Substitutions in a minibinder against the 2'-5' RNA ligase of Epibacterium ulvae

The target is the 2'-5' RNA ligase of Epibacterium ulvae.

Target sequence: MPSSSSVSASALFSLWLVPDAPTRETLAADILSLTCASGTAPFVPHVTLAGDLPDTSDDIAAIVQRIAAQARPIRLTVAEVAQGDQFFKSLFLRLDRSPQITQLRAHCTAFGEAIDQASFDPHISLAYGNMPKEARQEAMQAARRWVGTSIEVSAISLVQSSSETPIQDWQILHRFPLIGQD

Starting minibinder sequence: SEMKEVIRQLYSVIAKLFRLFGSKYSSDEVRSILLKALSSDNGEDDVKEFFRIIDRVQLGEGDDNEDDLEFLKSVLKKLRKKLKKEAKKSSKKQ

Predicted complex (target, then binder):
Amino acid sequence: MPSSSSVSASALFSLWLVPDAPTRETLAADILSLTCASGTAPFVPHVTLAGDLPDTSDDIAAIVQRIAAQARPIRLTVAEVAQGDQFFKSLFLRLDRSPQITQLRAHCTAFGEAIDQASFDPHISLAYGNMPKEARQEAMQAARRWVGTSIEVSAISLVQSSSETPIQDWQILHRFPLIGQD
Amino acid sequence: SEMKEVIRQLYSVIAKLFRLFGSKYSSDEVRSILLKALSSDNGEDDVKEFFRIIDRVQLGEGDDNEDDLEFLKSVLKKLRKKLKKEAKKSSKKQ
Repeated sequence: MPSSSSVSASALFSLWLVPDAPTRETLAADILSLTCASGTAPFVPHVTLAGDLPDTSDDIAAIVQRIAAQARPIRLTVAEVAQGDQFFKSLFLRLDRSPQITQLRAHCTAFGEAIDQASFDPHISLAYGNMPKEARQEAMQAARRWVGTSIEVSAISLVQSSSETPIQDWQILHRFPLIGQD
Repeated sequence: SEMKEVIRQLYSVIAKLFRLFGSKYSSDEVRSILLKALSSDNGEDDVKEFFRIIDRVQLGEGDDNEDDLEFLKSVLKKLRKKLKKEAKKSSKKQ
């Protein structure tokens, strides 16, 4: 546990879209293999819908529940395999910015000041950090099997996580089904 | 929780096995490493059970239960045994 300022009042939260089974299990196995190869901790497959939310009160759960109640389950289409030079955006599946995920992201303005929609780049990370060039090339080639596939998501997950939280300490606190519509 | 600690230890041992086997074993399949370490009549069933438990715990669904914890501890013991054996083979090749 980090020292003074990271007690629950200073903890940061994220909202994730976690793929439904069976896709989640296949992605999780891919992530485990790649993080073992890169020497980083494995993590749950997810799209970060909103990150680093500072409010730790019970109000955050009520807000997420209301957002989830306004949307139906969504389909996420994989557009490409991509790489970057940021630790948390290193090897990933970039997703189409469909109206459904864009609208869901827009509801997250409920957490305060406007969330930057123009910079929203929905994606599913397969590995964080650096890896040897050859291993990265092999991983990207293998990940191309995902391009063009649909990934179903039926809940929003409230997560205790941040860029400063050790990956092994990331924890899904609650899942809110997308039950929008009547 | 004890379940999360056992899982953390499982991941650490799996990562060490990946490194000992090199990128050849990273033919991107943790299942292969698990099958080799759990080589028994029930190996494939044990791999399926391992992933099913991990998935449930990662999602924060359901309560930890004693049978699942004991199963993961059993897997951890077998992986540690495999790691010890493979570390010996790797140092010999140097």

All structures and outcomes described here are computational predictions, assessed at the binding interface, and none is measured.

The first step, F18E, ranks worse than the starting design. In the binder's first helix, Phe18 lies against the target's Ser33 and Cys36. Glu18 hydrogen-bonds to Ser33 but gives up Cys36, as does the binder's Ile14. A new salt bridge from the binder's Asp28 to the target's Arg145 does not compensate, which suggests that this patch prefers nonpolar cover to a charged group. The starting design remains the running best.

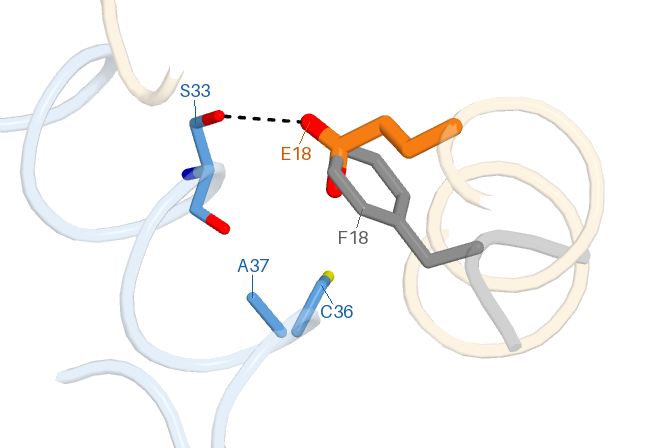
F18E beside the target's Ser33, Cys36 and Ala37, with the old side chain in gray, the new one in orange and target residues in blue. Here and below, any dashes link polar atoms that lie close in one sampled model; the text counts only contacts that most of the models share.

The second step, I14L+S26N, scores above the starting design. In the first helix, Ile14 rests on the target's Cys36, whereas Leu14 only grazes Leu32 and Cys36. Loop residue Ser26 has no lasting contact, but Asn26 makes a backbone hydrogen bond to the target's Ser33, and the binder's Tyr25 gains one too. A better-seated loop may explain the gain, although neither substitution is tested alone. Both enter the running best.

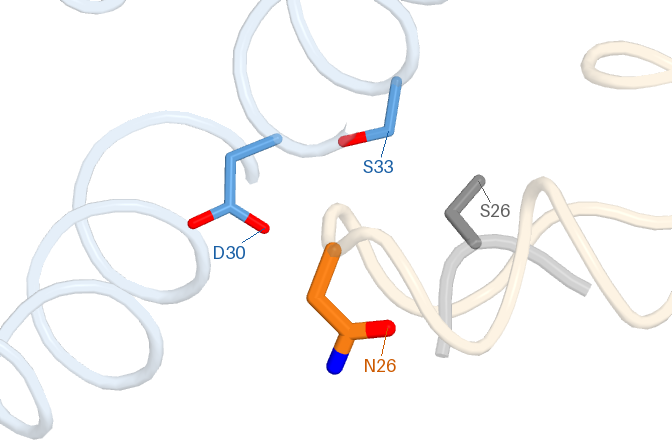
S26N near the target's Asp30 and Ser33, with the old binder laid onto the new pose.

K24R is predicted to be roughly neutral. Lys24, in the same loop, brushes the target's Glu138, while Arg24 keeps the positive charge but finds no steady partner. The backbone hydrogen bond from the binder's Tyr25 to the target's Ser33 also disappears, so neither interaction seems essential. Lys24 stays.

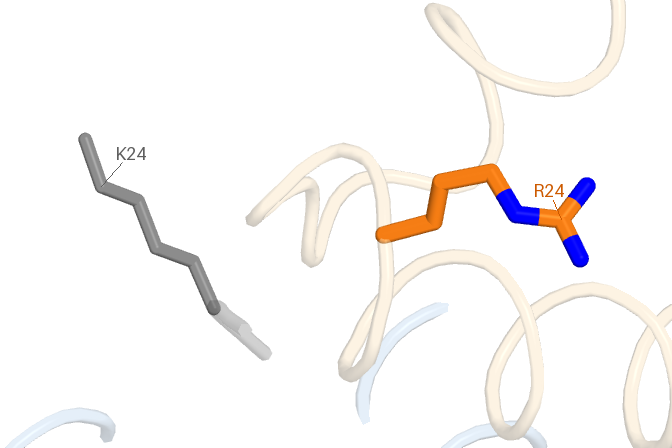
K24R, with the old binder laid onto the new pose and no target residue close enough to draw.

A15K+D55E scores far below the running best. Ala15, in the first helix, sits against the target's Cys36, and the long, charged Lys15 only skims Cys36 and Gly39. In the third helix, Glu55 preserves the salt bridge of Asp55 to the target's Arg24 and now packs against Arg24 and Glu25, still close to the like charge of the latter. The binder's Tyr25 and Ser27 lose backbone hydrogen bonds to the target's Ser33 and Asp30, respectively. Either longer side chain could be disturbing the fit, and both are dropped.

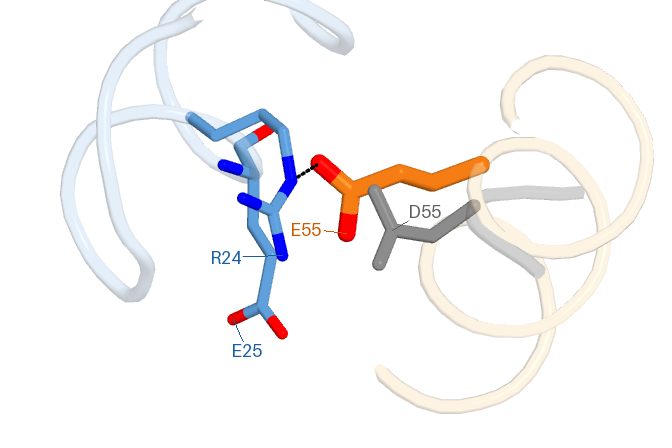
D55E beside the target's Arg24 and Glu25.

The next step, D55Q, also ranks far worse than the running best. The neutral amide removes the like-charge pairing with the target's Glu25 and packs against Arg24 and Glu25, but the salt bridge to Arg24 becomes an ordinary hydrogen bond. The binder's Tyr25 again loses its backbone bond to Ser33, and added packing by Ser27 on the target's Asp30 and by Phe51 on its Leu32 does not rescue the design. The charge of Asp55 probably matters, and its short length may too. It is retained.

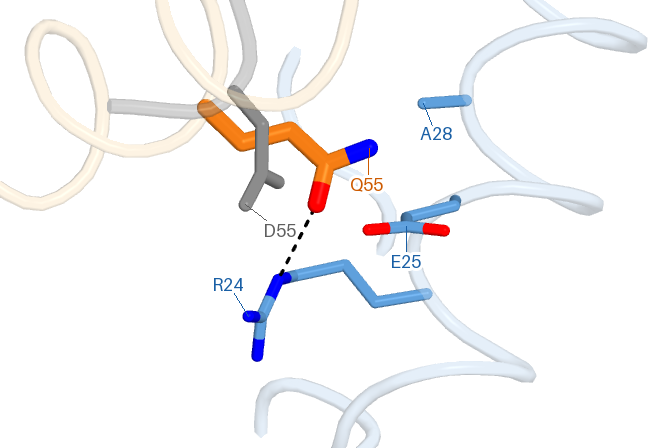
D55Q among the target's Arg24, Glu25 and Ala28.

V30L is predicted to be beneficial. Val30, in the binder's second helix, contacts the target's Leu32 and Ser33, while Leu30 lies against Ala29 and Leu32. Leucine reaches one carbon farther and plausibly fills this nonpolar stretch of target helix more completely. The gain belongs to this single substitution, which joins the running best.

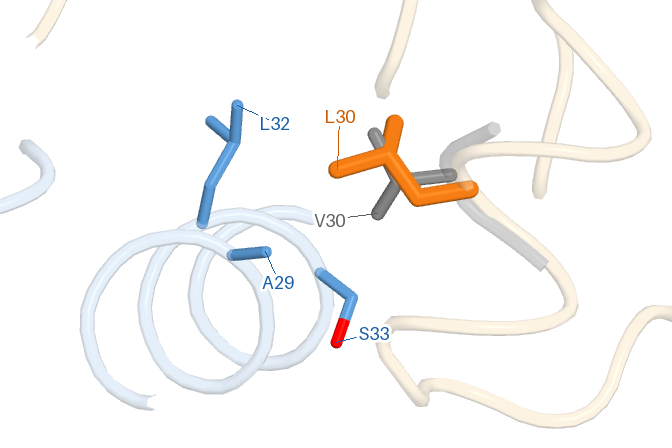
V30L against the target's Ala29, Leu32 and Ser33.

Y11V+E61Y ranks better than the running best. In the first helix, Tyr11 covers the target's Leu32 and Pro42, and the smaller Val11 covers Cys36 and Pro42. In the loop after the third helix, Glu61 forms a salt bridge with the target's Arg175, which Tyr61 touches only lightly. The binder's Phe50 now reaches Leu32, its Leu30 trades Ala29 for Ser33, and its Tyr25 leaves the target's Leu34. Removing the large ring at position 11 may let the helices settle differently, but this step cannot divide the credit. Both substitutions are carried forward.

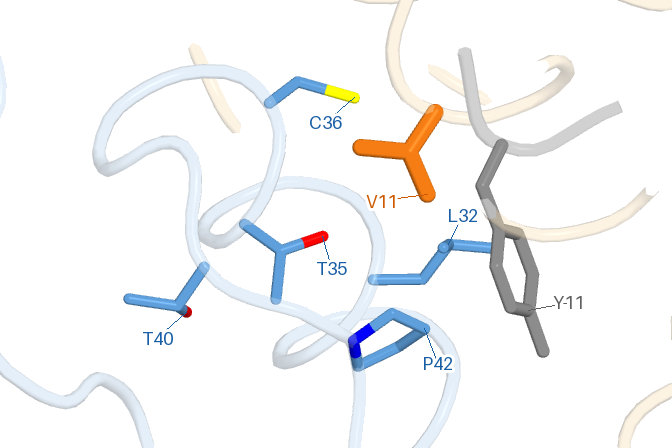
Y11V among the target's Leu32, Thr35, Cys36, Thr40 and Pro42.

D68E+S74D scores about level with the running best. Both positions lie in the binder's fourth helix, and neither holds a contact with the target before or after. Lengthening one acidic side chain and adding another apparently matters little away from the interface. The pair is not adopted.

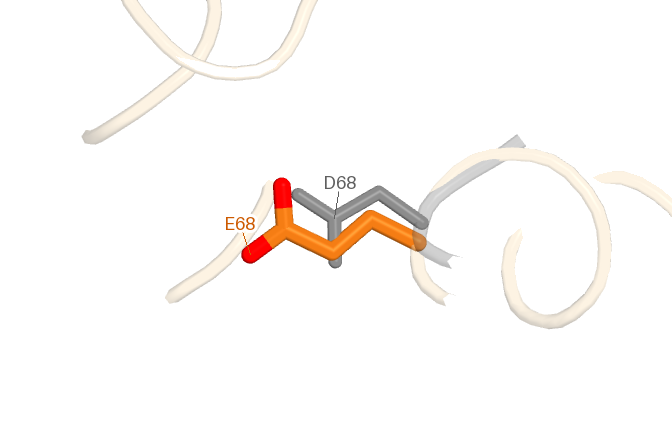
D68E, with no target residue close enough to draw.

Y61E, which restores the original loop residue, is predicted to be strongly deleterious. Tyr61 makes only slight contact with the target's Arg175, yet with glutamate there the binder cannot be placed reliably. The contacts do not explain this, particularly as Glu61 forms a salt bridge in the earlier designs that carry Tyr11. The preference at position 61 may therefore depend on the rest of the binder. Tyr61 is kept.

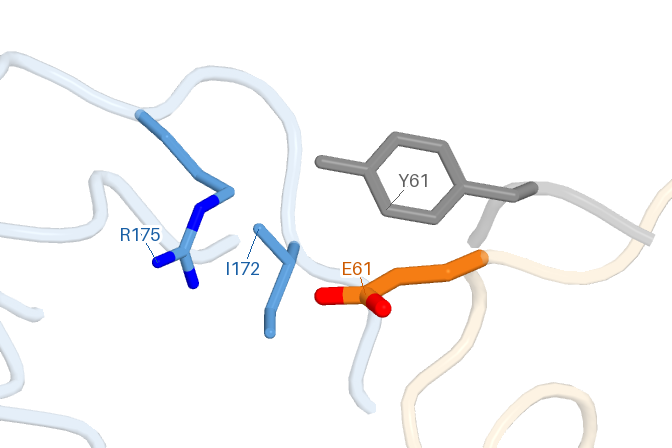
Y61E near the target's Ile172 and Arg175, with the variant laid onto the earlier design's pose.

With A15P, the design scores far below the running best. Ala15 packs against the target's Cys36, whereas Pro15 meets Gln168 in a different binding pose. Proline lacks the backbone amide hydrogen that a helix needs and tends to kink it, so a distorted first helix is a likely cause. Ala15 remains.

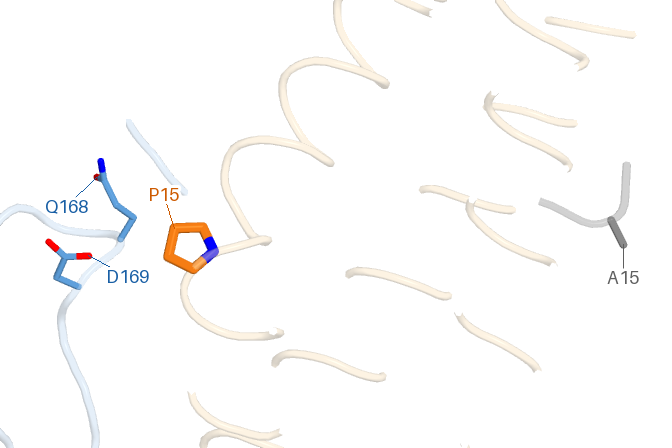
A15P near the target's Gln168 and Asp169, with the old binder laid onto the new pose.

A15P+Y25K likewise ranks far worse. In the running best, Ala15 contacts the target's Cys36, and the binder's loop residue Tyr25 spreads across Ser33, Cys36, Ala37 and Ala135. The variant has no dependable pose, so its contacts cannot be read. Lysine would be a poor match for that largely nonpolar surface, but the proline is damaging alone and the cost of losing Tyr25 is unresolved. Neither substitution is kept.

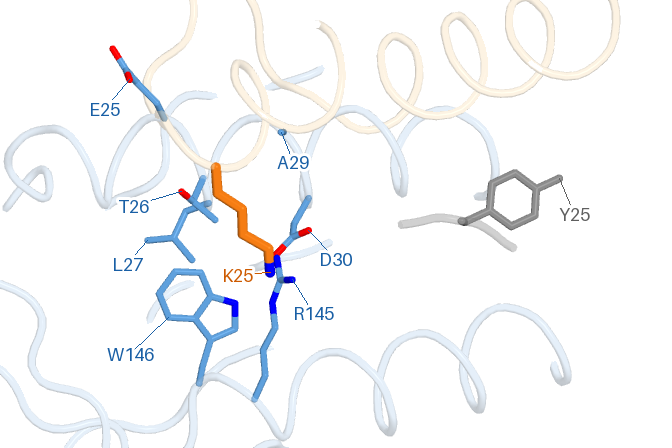
Y25K, with the variant laid onto the earlier design's pose and target residues including Glu25, Ala29, Asp30, Arg145 and Trp146.

E2K leaves the ranking essentially unchanged. Position 2, at the start of the first helix, has no persistent target contact as either glutamate or lysine, which probably explains why a charge reversal is tolerated. The running best keeps Glu2.

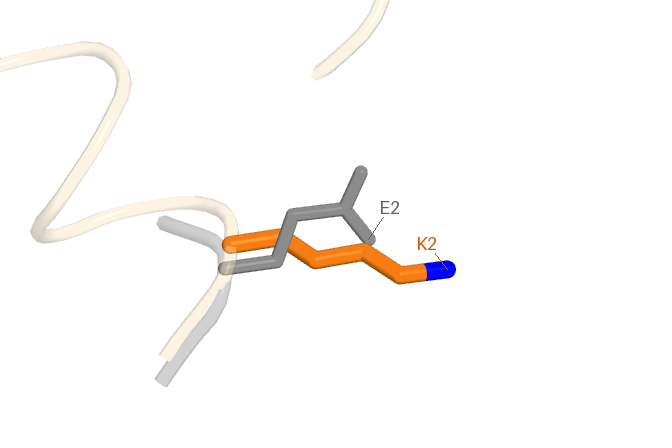
E2K, with no target residue near enough to be shown.

R8F+A15P is predicted to be strongly deleterious. Arg8, in the first helix, contacts the target's Gln168 and forms a salt bridge with Asp169 in the starting design, but has no steady partner in the running best. Phe8 lands on the target's Thr35, Cys36 and Gly39, while Pro15 again exchanges Cys36 for Gln168 in an altered pose. The outcome resembles that of proline alone, so the new aromatic contacts offer no evident rescue. Both substitutions are discarded.

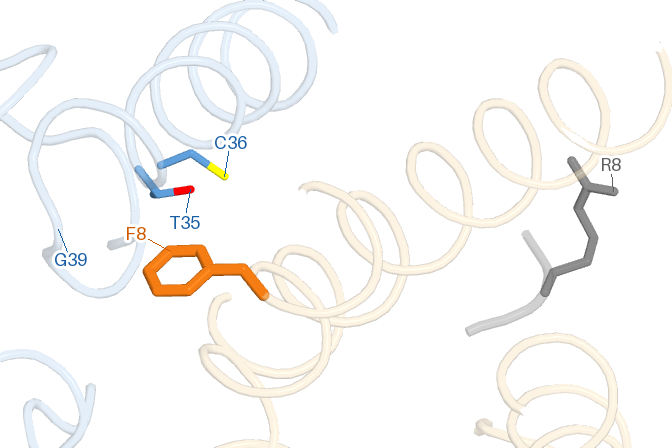
R8F beside the target's Thr35, Cys36 and Gly39, with the old binder laid onto the new pose.

V11F+L59I scores below the running best. Phe11 contacts the target's Leu32 and Pro42, as tyrosine did, and gives up the Cys36 contact of Val11. In the third helix, Ile59 keeps the packing of Leu59 against the target's Arg24 and adds Ile172. The binder's Phe50 loses Leu32, and Ser33 loses both the packing of Tyr25 and the backbone hydrogen bond of Asn26. A ring at position 11 may be competing with Phe50 for Leu32, although a contribution from Ile59 cannot be excluded. Val11 and Leu59 stay.

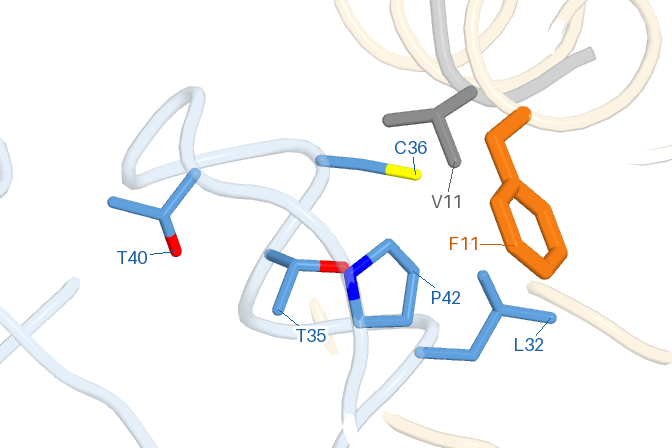
V11F among the target's Leu32, Thr35, Cys36, Thr40 and Pro42.

R8F+Q58M ranks far worse than the running best. Arg8 has no regular contact to lose, while Gln58, in the third helix, rests on the target's Val44. With both polar side chains made hydrophobic, the prediction does not settle on a trustworthy pose. This step cannot show which substitution is responsible, and neither is taken up.

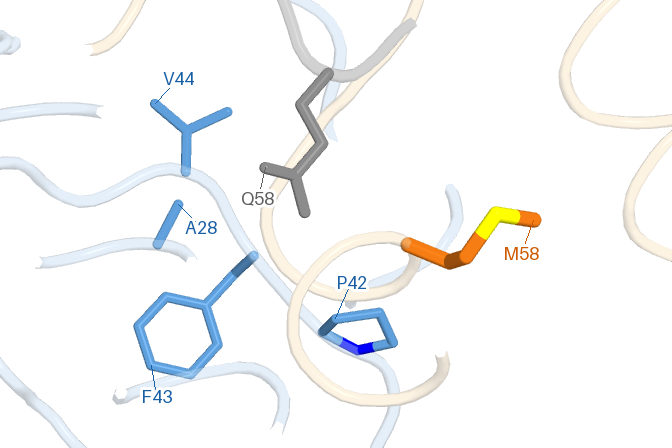
Q58M near the target's Ala28, Pro42, Phe43 and Val44, with the variant laid onto the earlier design's pose.

Q58M alone also scores far below the running best. The packing of Gln58 on the target's Val44 again gives way to an uncertain pose, so methionine is sufficient for the loss without Phe8. The contacts offer no explanation, since methionine would ordinarily suit a valine neighbor. The glutamine amide may have a role that the packing does not reveal, and Gln58 is retained.

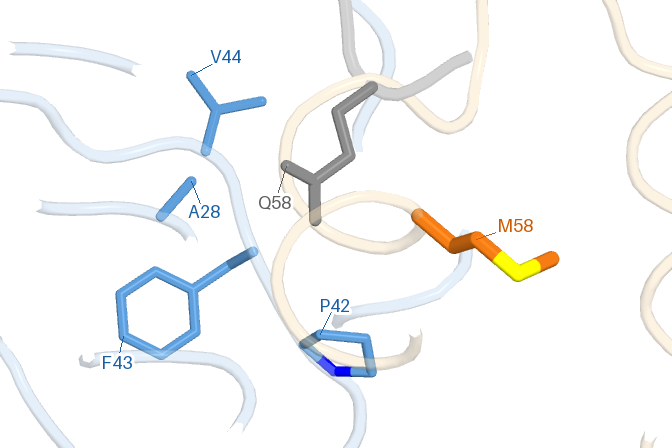
Q58M as a single substitution near the target's Ala28, Pro42, Phe43 and Val44, with the variant laid onto the earlier design's pose.

For L30A+L59I, the predicted effect is strongly deleterious. Ala30 no longer reaches the target's Leu32 and Ser33, and Ile59 loses the contact that Leu59 makes with Arg24. The binder's Phe18 and Tyr25 also come away from Ser33, and Phe50 from Leu32. A gap left by the small alanine would fit the earlier gain from valine to leucine, but Ile59 appears in two poorer designs and may share the blame. The running best is unchanged.

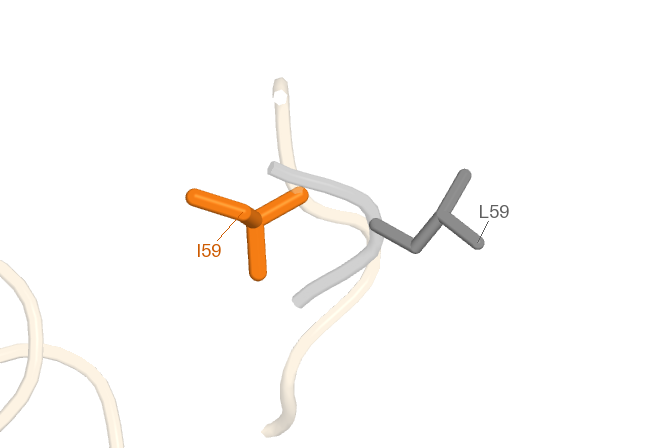
L59I, with the old binder laid onto the new pose and no target residue close enough to draw.

The best design overall comes from the seventh step and carries Y11V+I14L+S26N+V30L+E61Y. It ranks far better than the starting design, and its interface is predicted with confidence.

Final minibinder sequence: SEMKEVIRQLVSVLAKLFRLFGSKYNSDELRSILLKALSSDNGEDDVKEFFRIIDRVQLGYGDDNEDDLEFLKSVLKKLRKKLKKEAKKSSKKQ

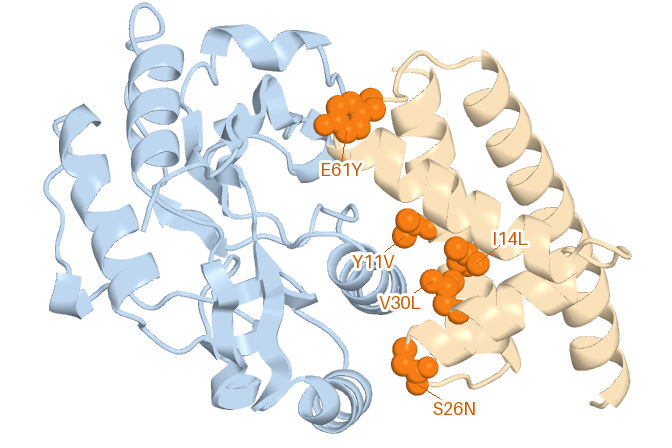
The whole final complex, with the target in pale blue, the binder in pale orange and the side chains that differ from the start as orange spheres.

The predictions favor close, nonpolar cover of the target helix bearing Ala29, Leu32, Ser33 and Cys36, and of nearby Pro42. On the binder, the clearest preferences are for aromatic Phe18 over glutamate, leucine over valine at position 30, and small, helix-compatible Ala15. Compact Val11 and the broad ring of Tyr25 also suit this surface, though neither is tested alone. The binder's Ile7, Phe50 and Phe51 complete the modelled packing, while Asn26 and Ser27 hydrogen-bond to the target's Ser33, Asp30 and Arg145.

Around this core, the predictions favor a short acidic side chain at binder position 55, facing the target's Arg24 with Leu59 alongside. They also favor Gln58 against Val44 and, in the final background, Tyr61, both for reasons the contacts leave unclear. The binder's Lys4 adds a modelled salt bridge to the target's Asp169, and positions 2, 24, 68 and 74 tolerate the polar substitutions tried. The changes to avoid are proline at position 15, glutamate at 18, glutamine at 55, methionine at 58 and a return to glutamate at 61. Paired substitutions argue more tentatively against lysine at 15, glutamate at 55, a large ring at 11, alanine at 30 and isoleucine at 59.